# A helical minibinder against a SnoaL-like protein

The starting design is a 74-residue minibinder with two helices, both lying against its target, a SnoaL-like domain-containing protein from leotiomyceta.

Target sequence: MDTSRTSNAEWPSDIPAPAPVKKWLETLFPLLDSKDPDVPEKVARLYTEDAEVHGAAGMAKGTEQIIAARIKSWAVMEERRHELLRVFTSKKDFSDLLLICKLKATLKNGNEVSGEFISHLVFKGDTSVDPKGSLYTIWNDSAPWLKAMGFKIEKPDAE

Starting design: MEEEDEEEEEFFRAVARRQKRKMKRLIKIARRFAKENGQDSDSIDESLLRRLIRFMRRFEEEIERNRRRRRERR

Folding the sequences together gives this model.
Amino acid sequence: MDTSRTSNAEWPSDIPAPAPVKKWLETLFPLLDSKDPDVPEKVARLYTEDAEVHGAAGMAKGTEQIIAARIKSWAVMEERRHELLRVFTSKKDFSDLLLICKLKATLKNGNEVSGEFISHLVFKGDTSVDPKGSLYTIWNDSAPWLKAMGFKIEKPDAE
Amino acid sequence: MEEEDEEEEEFFRAVARRQKRKMKRLIKIARRFAKENGQDSDSIDESLLRRLIRFMRRFEEEIERNRRRRRERR
């Protein structure tokens, strides 16, 4: 398994992260960047059956909507790479995380764009055994992405 | 042409309001993380978090600058 998307991430130095939590992230990140047809189901298996995933295109609740959202996520993108940069935890068992991440993409229109984003990730289940994601929400600066997609966000001199 | 500009402006204004509400939630979550961890500001990289918050606010500022420039031209 290629772990290069997560292997350089900075983790809290004073609290050991459970191996299954690290494995969960190591599994997710390459899947986010893969177009293989079985990926949407593999991603959905990382979440509980009633999980909420709040992406750029809105909320996906439950396995079927998560699968559909993974398929839709490629609508404007040709290639992409997610990287995990930093992990924060609010709990010693790592069941409630903030992540700092980076996404680099080549869009289908040929433009390249990258940006950092923040994720809030909550696990259900025993994080020392088999954590499942129950909530995933992202925040990012939309401006470079909208510009790369062709939206005009510079000085408006049109009259 | 003015109709297209106003439709575009309304679209970006709606995006900016959504981003502003999302940012308030992020700040609240980050403060909870600092409080509950016991490793307050040291367990969260404030320089990176502040940079991301500035990135997320830049879009709203760009929209506001565009609105002011359009009003001055009119």

The binder's first helix runs across target strands bearing F88, L98, H120 and W139, while its second passes I118 and D141 on the way to P156. All structures and outcomes here are computed predictions, untested by experiment. Each variant mutates the template, the best binder so far, and is compared with it.

## F12->L + F33->L + R74->I

Q: Binder F12 rests on target F151, K152 and I153, F33 covers a patch including F88 and L98, and R74 has no lasting contact. What happens with aliphatic side chains at all three?

A: The variant scores below the template, and the model cannot place it reliably. Removing two rings may cost contact surface, but the mutations' effects cannot be separated.

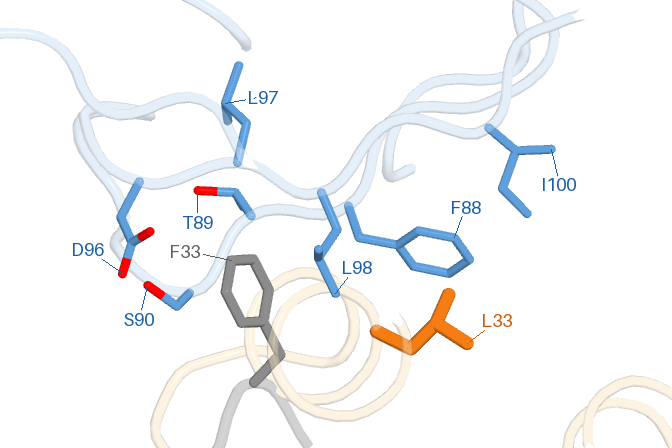
F33->L, with the variant laid onto the earlier pose, near target F88, D96 and L98 (old side chain gray, new orange, target residues blue). Dashes in these pictures mark polar contacts in a single prediction; the text counts only contacts that most of the models share.

## N66->F

Q: N66, on the binder's second helix, touches target P156. What does phenylalanine do here?

A: The prediction is about level, so the template stays. The pose shifts and F66 finds no steady partner, suggesting that the contact with P156 matters little.

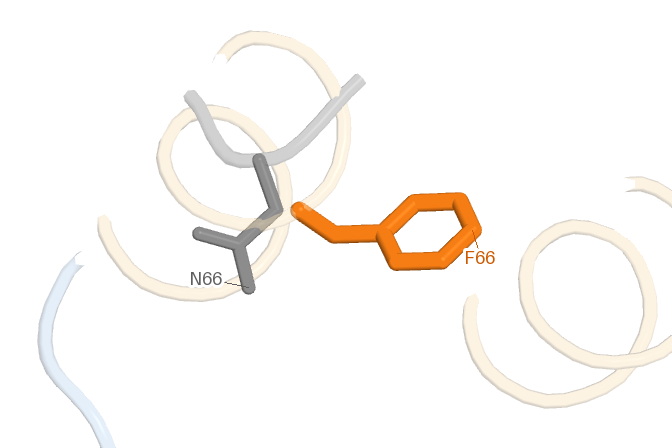
N66->F, with the old binder laid onto the new pose and no target residue close enough to draw.

## E36->Y + N37->I

Q: Binder E36 sits near the like-charged target D96, and N37 hydrogen-bonds to the backbone of target T89. How do tyrosine and isoleucine fare?

A: By the model, this variant is less likely to bind, and its placement is uncertain. A bulky ring or a β-branched side chain may fit this edge poorly.

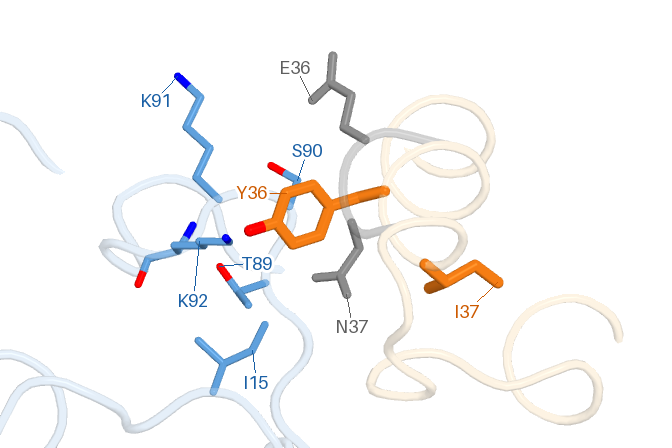
E36->Y + N37->I beside target T89, S90 and K91.

## M23->L

Q: Binder M23 only grazes target W139. Does leucine change anything?

A: It comes out behind in the prediction, with no dependable pose. The contacts do not explain why so mild a mutation has this effect.

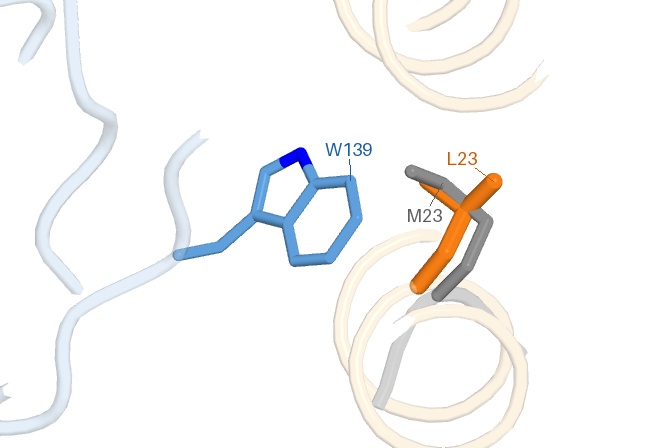
M23->L beside target W139.

## I29->S + S43->L

Q: Binder I29 lies against target L98, H120 and W139, while S43 brushes R86 and F88. What if the first becomes polar and the second nonpolar?

A: The pair scores below the template and yields no trustworthy complex. A hydroxyl may be unwelcome on that largely nonpolar patch, though L43 could also be responsible.

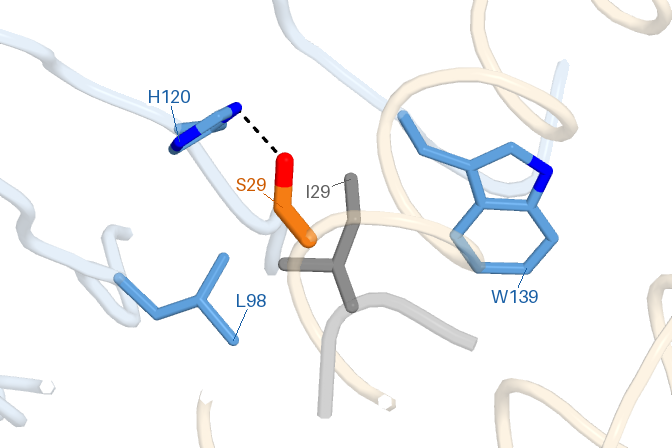
I29->S near target L98, H120 and W139.

## F33->Q

Q: Binder F33 spans target F88, T89, S90, D96, L97, L98 and H120. How does glutamine compare?

A: The model finds it less likely to bind and cannot settle on a pose. Burying an amide beside target F88 and L98 probably costs hydration without enough hydrogen bonding in return.

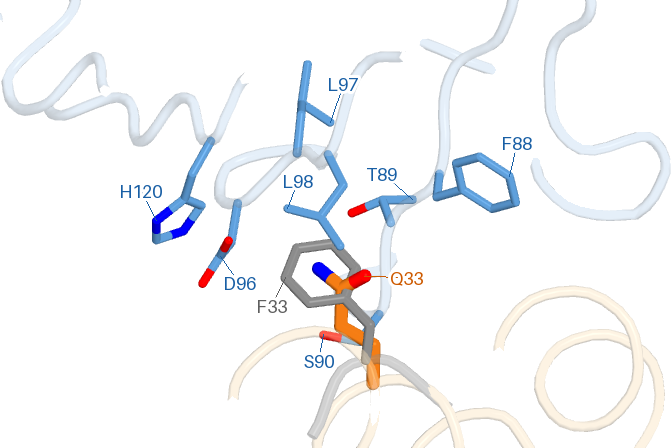
F33->Q among target F88, D96, L98 and H120.

## Q19->H + R25->F + L26->Y

Q: Binder Q19 hydrogen-bonds to target S142 and the N140 backbone, R25 skims W139, and L26 meets I118 and W139. What do three rings do?

A: They come out behind in the prediction, without a reliable placement. Crowding around target W139 is plausible, but no single mutation can be blamed.

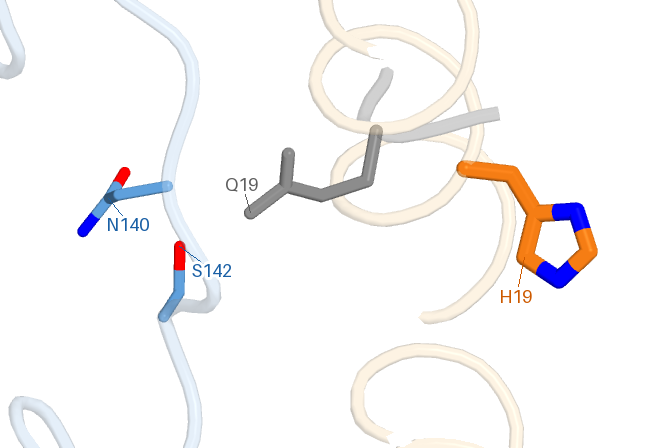
Q19->H, with the variant laid onto the earlier pose, near target N140 and S142.

## K22->Y + F33->I

Q: Binder K22 hydrogen-bonds to the backbone of target I138 and, through its own backbone, to W139. F33 covers the target's L98 patch. How do tyrosine and isoleucine perform?

A: This variant scores below the template, its position unresolved. Tyrosine may not reproduce lysine's bond, and branched isoleucine may cover the patch badly.

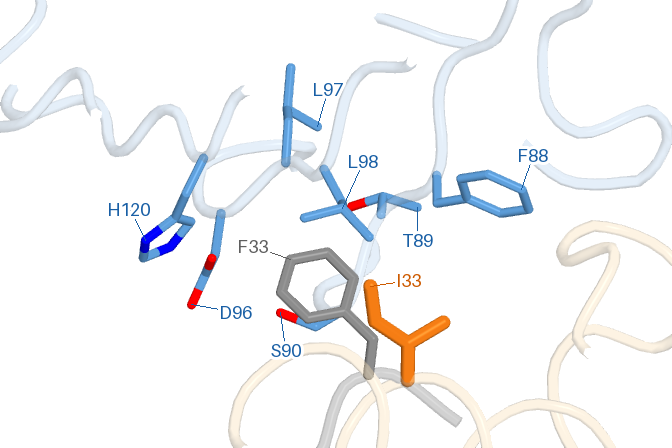
F33->I among target F88, D96, L98 and H120.

## R32->K + F33->Y + R69->Y

Q: Binder R32 forms a salt bridge with target D96, F33 lies against L98 and its neighbors, and R69 just reaches K155. What follows from a lysine and two tyrosines?

A: Binding is less likely, by the model, and no convincing pose emerges. The added hydroxyl at 33 may lack room, or lysine may bridge less well.

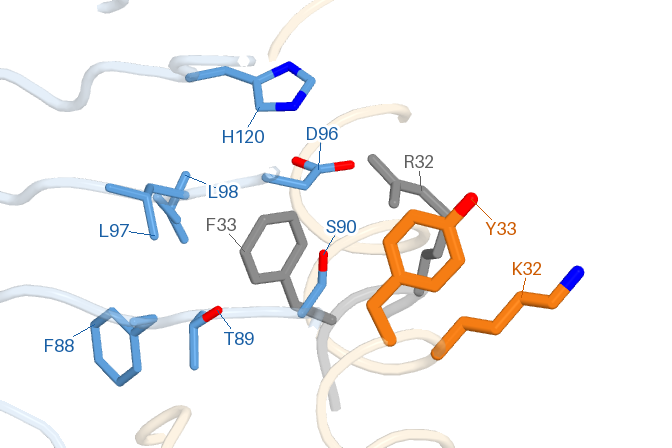
F33->Y + R32->K near target F88, D96 and L98.

## K22->I + F55->R

Q: Binder K22 bonds to the backbone of target I138, and F55 leans on target D141. What happens when one loses a positive charge and the other gains one?

A: The variant falls behind in the prediction and cannot be placed with confidence. Isoleucine's side chain donates no hydrogen bond, a possible cause, though R55 may contribute.

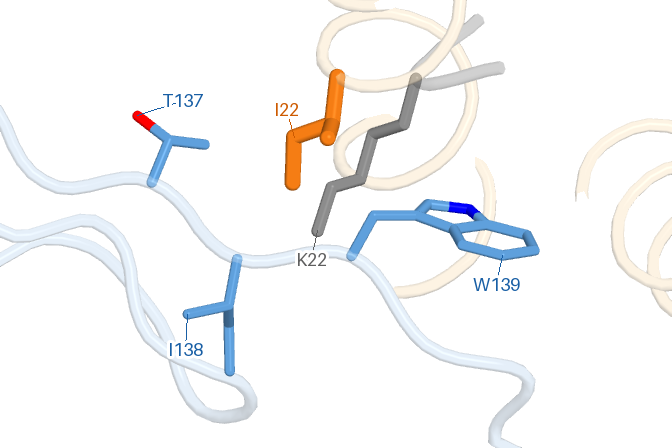
K22->I beside target T137, I138 and W139.

## L26->W

Q: Binder L26 nestles against target I118 and W139. What does tryptophan do in its place?

A: It scores below the template, with no settled pose. The indole is probably too large for this site, which would also fit the earlier variant containing Y26.

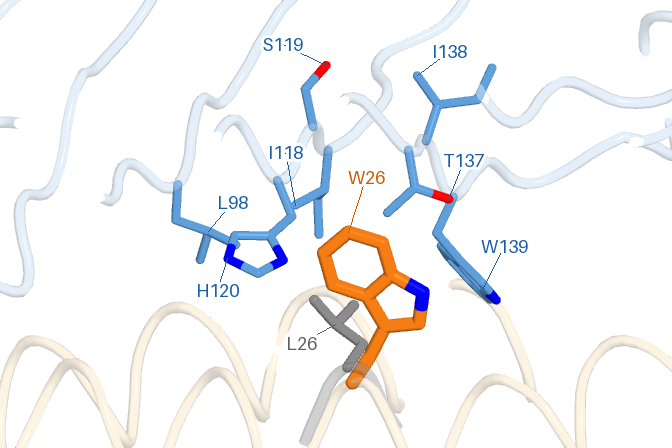
L26->W among target L98, I118, H120 and W139.

## R18->K + K22->R + E36->V

Q: Binder R18 lightly touches target G55 and A56, K22 bonds to I138 and W139, and E36 neighbors D96. What comes of swapping the basic residues and removing the acid?

A: The predicted outcome is much the same, and the template stands. R22 keeps lysine's contacts, V36 meets target S90, and K18 has no steady partner. A long hydrogen-bond donor seems to suit position 22.

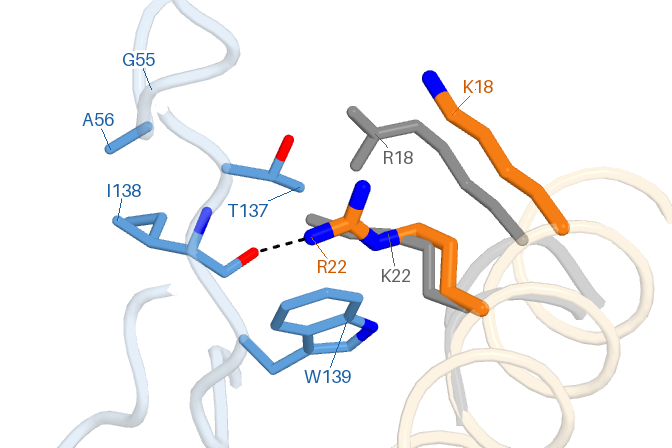
K22->R + R18->K near target G55, A56, I138 and W139.

## M23->L + F33->M

Q: Binder M23 grazes target W139, and F33 occupies the patch around L98. How do leucine and methionine fare together?

A: They come out ahead in the prediction, and this variant becomes the template. L23 now rests against target W139, while M33 contacts T89, S90, D96, L97 and L98. Binder K22 gains a bond to the target G55 backbone, and E36 one to S90.

Since M23->L alone lost ground, M33 makes the difference when L23 is present; whether it needs L23 is unknown. Nonpolar, unbranched and flexible, methionine may let the helix settle in a way the other side chains tried at 33 do not.

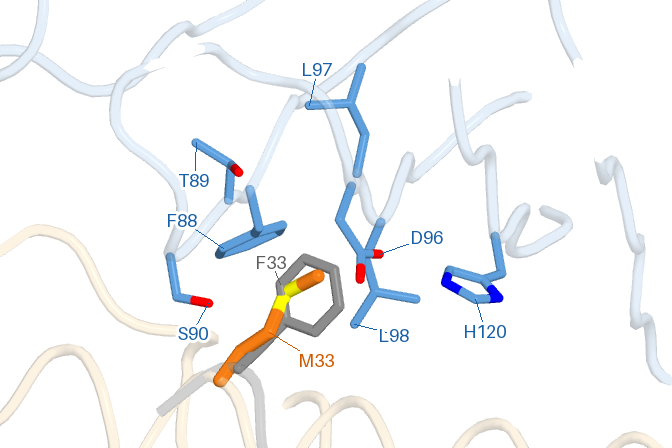
F33->M among target T89, S90, D96, L97 and L98.

## D40->Q + D45->N

Q: Binder D40 has no regular target contact, and D45 skims target R86 and F88. Does neutralizing them matter?

A: The variant scores about even with the template and is not kept. Q40 brushes target D14 and K92, N45 brushes F88, and binder R69 loses a salt bridge to target E154. These peripheral charges appear to matter little.

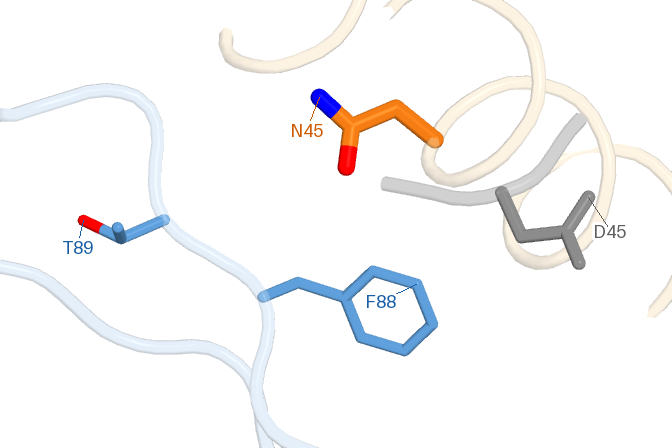
D45->N, with the old binder laid onto the new pose, near target F88 and T89.

## E4->L + R18->Y + N37->L

Q: Binder E4 has no steady partner, R18 grazes the target's A56–G58 loop, and N37 touches target S90 and bonds to the T89 backbone. What do two leucines and a tyrosine bring?

A: This variant is more likely to bind, by the model, and becomes the template. Y18 lies on target G58 and hydrogen-bonds to the backbones of G55 and G58. L37 keeps the S90 contact but gives up the bond, and L4 stays unengaged. Glycines leave backbone exposed for a ring to approach, so Y18 is a plausible contributor, although it is never tested alone.

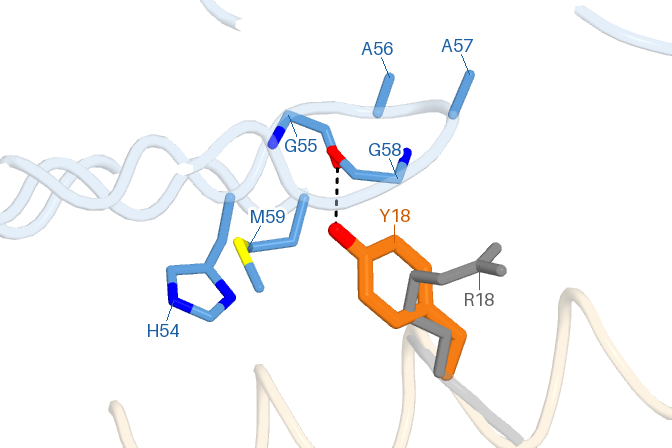
R18->Y beside target G55, A56, A57 and G58.

## F59->K

Q: In the current template, binder F59 sits against target W139. What happens with lysine?

A: It scores above the template and is carried forward. K59 still touches W139 and adds a salt bridge to target D141. Lysine probably suits this boundary because its carbon chain can lie on the ring while its charged tip reaches the acid. Binder D45 and L49 also gain contact with target F88, and M56 with I118, while I44 leaves F88.

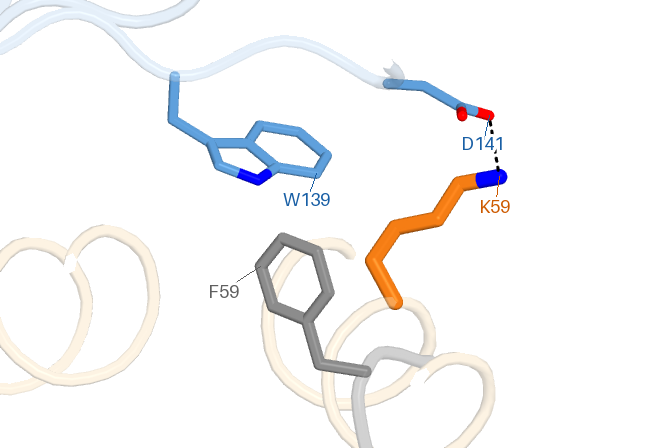
F59->K, with the old binder laid onto the new pose, near target W139 and D141.

## Q19->E

Q: Binder Q19 touches target W139 and hydrogen-bonds to the N140 backbone. How does the similarly shaped glutamate compare?

A: It comes out behind in the prediction, so Q19 stays. E19 bonds to target S142 but brings negative charge close to D141, and the new contacts of binder D45 and M56 disappear. Repulsion and the loss of glutamine's donor group likely outweigh the added bonds.

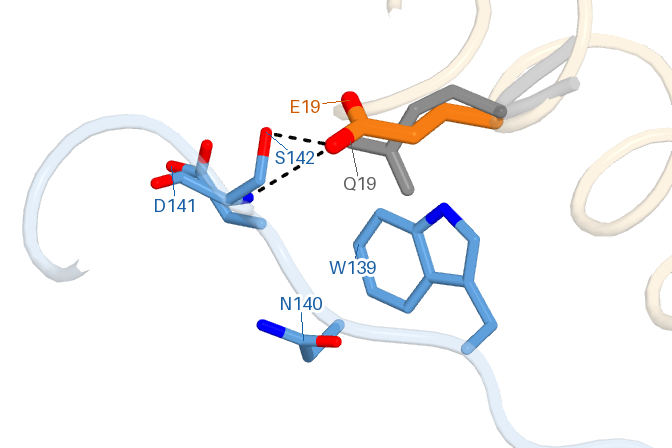
Q19->E near target W139, N140, D141 and S142.

## L26->M + I29->A

Q: Binder L26 contacts target I118, H120 and W139, and I29 contacts L98 and H120. What if one lengthens and the other shrinks?

A: Binding is about equally likely, by the model, and the template is unchanged. M26 reaches target I118, S119 and T137 through W139, while A29 keeps only H120. Methionine's wider reach may offset alanine's smaller footprint.

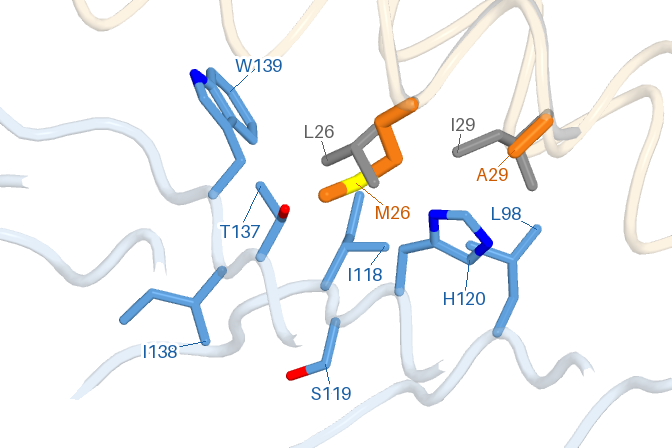
L26->M + I29->A among target L98, I118, H120 and W139.

## What this target wants from a binder

The best design overall carries E4->L + R18->Y + M23->L + F33->M + N37->L + F59->K. It comes out far ahead of the start in the prediction, with a confidently modelled interface.

Final design: MEELDEEEEEFFRAVARYQKRKLKRLIKIARRMAKELGQDSDSIDESLLRRLIRFMRRKEEEIERNRRRRRERR

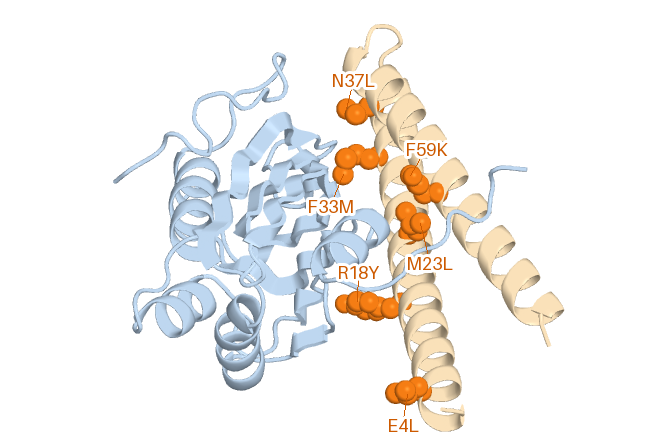
The final complex, with the target pale blue, the binder pale orange and side chains that differ from the start as orange spheres.

The predictions favor a nonpolar stripe on the first helix: leucine at 23 against target W139, leucine or perhaps methionine at 26 against I118, a nonpolar residue at 29 by H120, and methionine at 33 over F88 and L98. On the second helix, L48, L49, L52, F55 and M56 extend this surface, though their individual importance is untested.

Around that stripe, the model favors side chains that pair with the target's polar groups: tyrosine at 18 on the G55–G58 loop, glutamine at 19 by N140, lysine or arginine at 22 by I138, and lysine at 59 between W139 and D141. Binder R32 retains its salt bridge to target D96.

The clearest things to avoid, according to these predictions, are a bulky ring at 26, a polar amide at 33, and an acid at 19 beside target D141.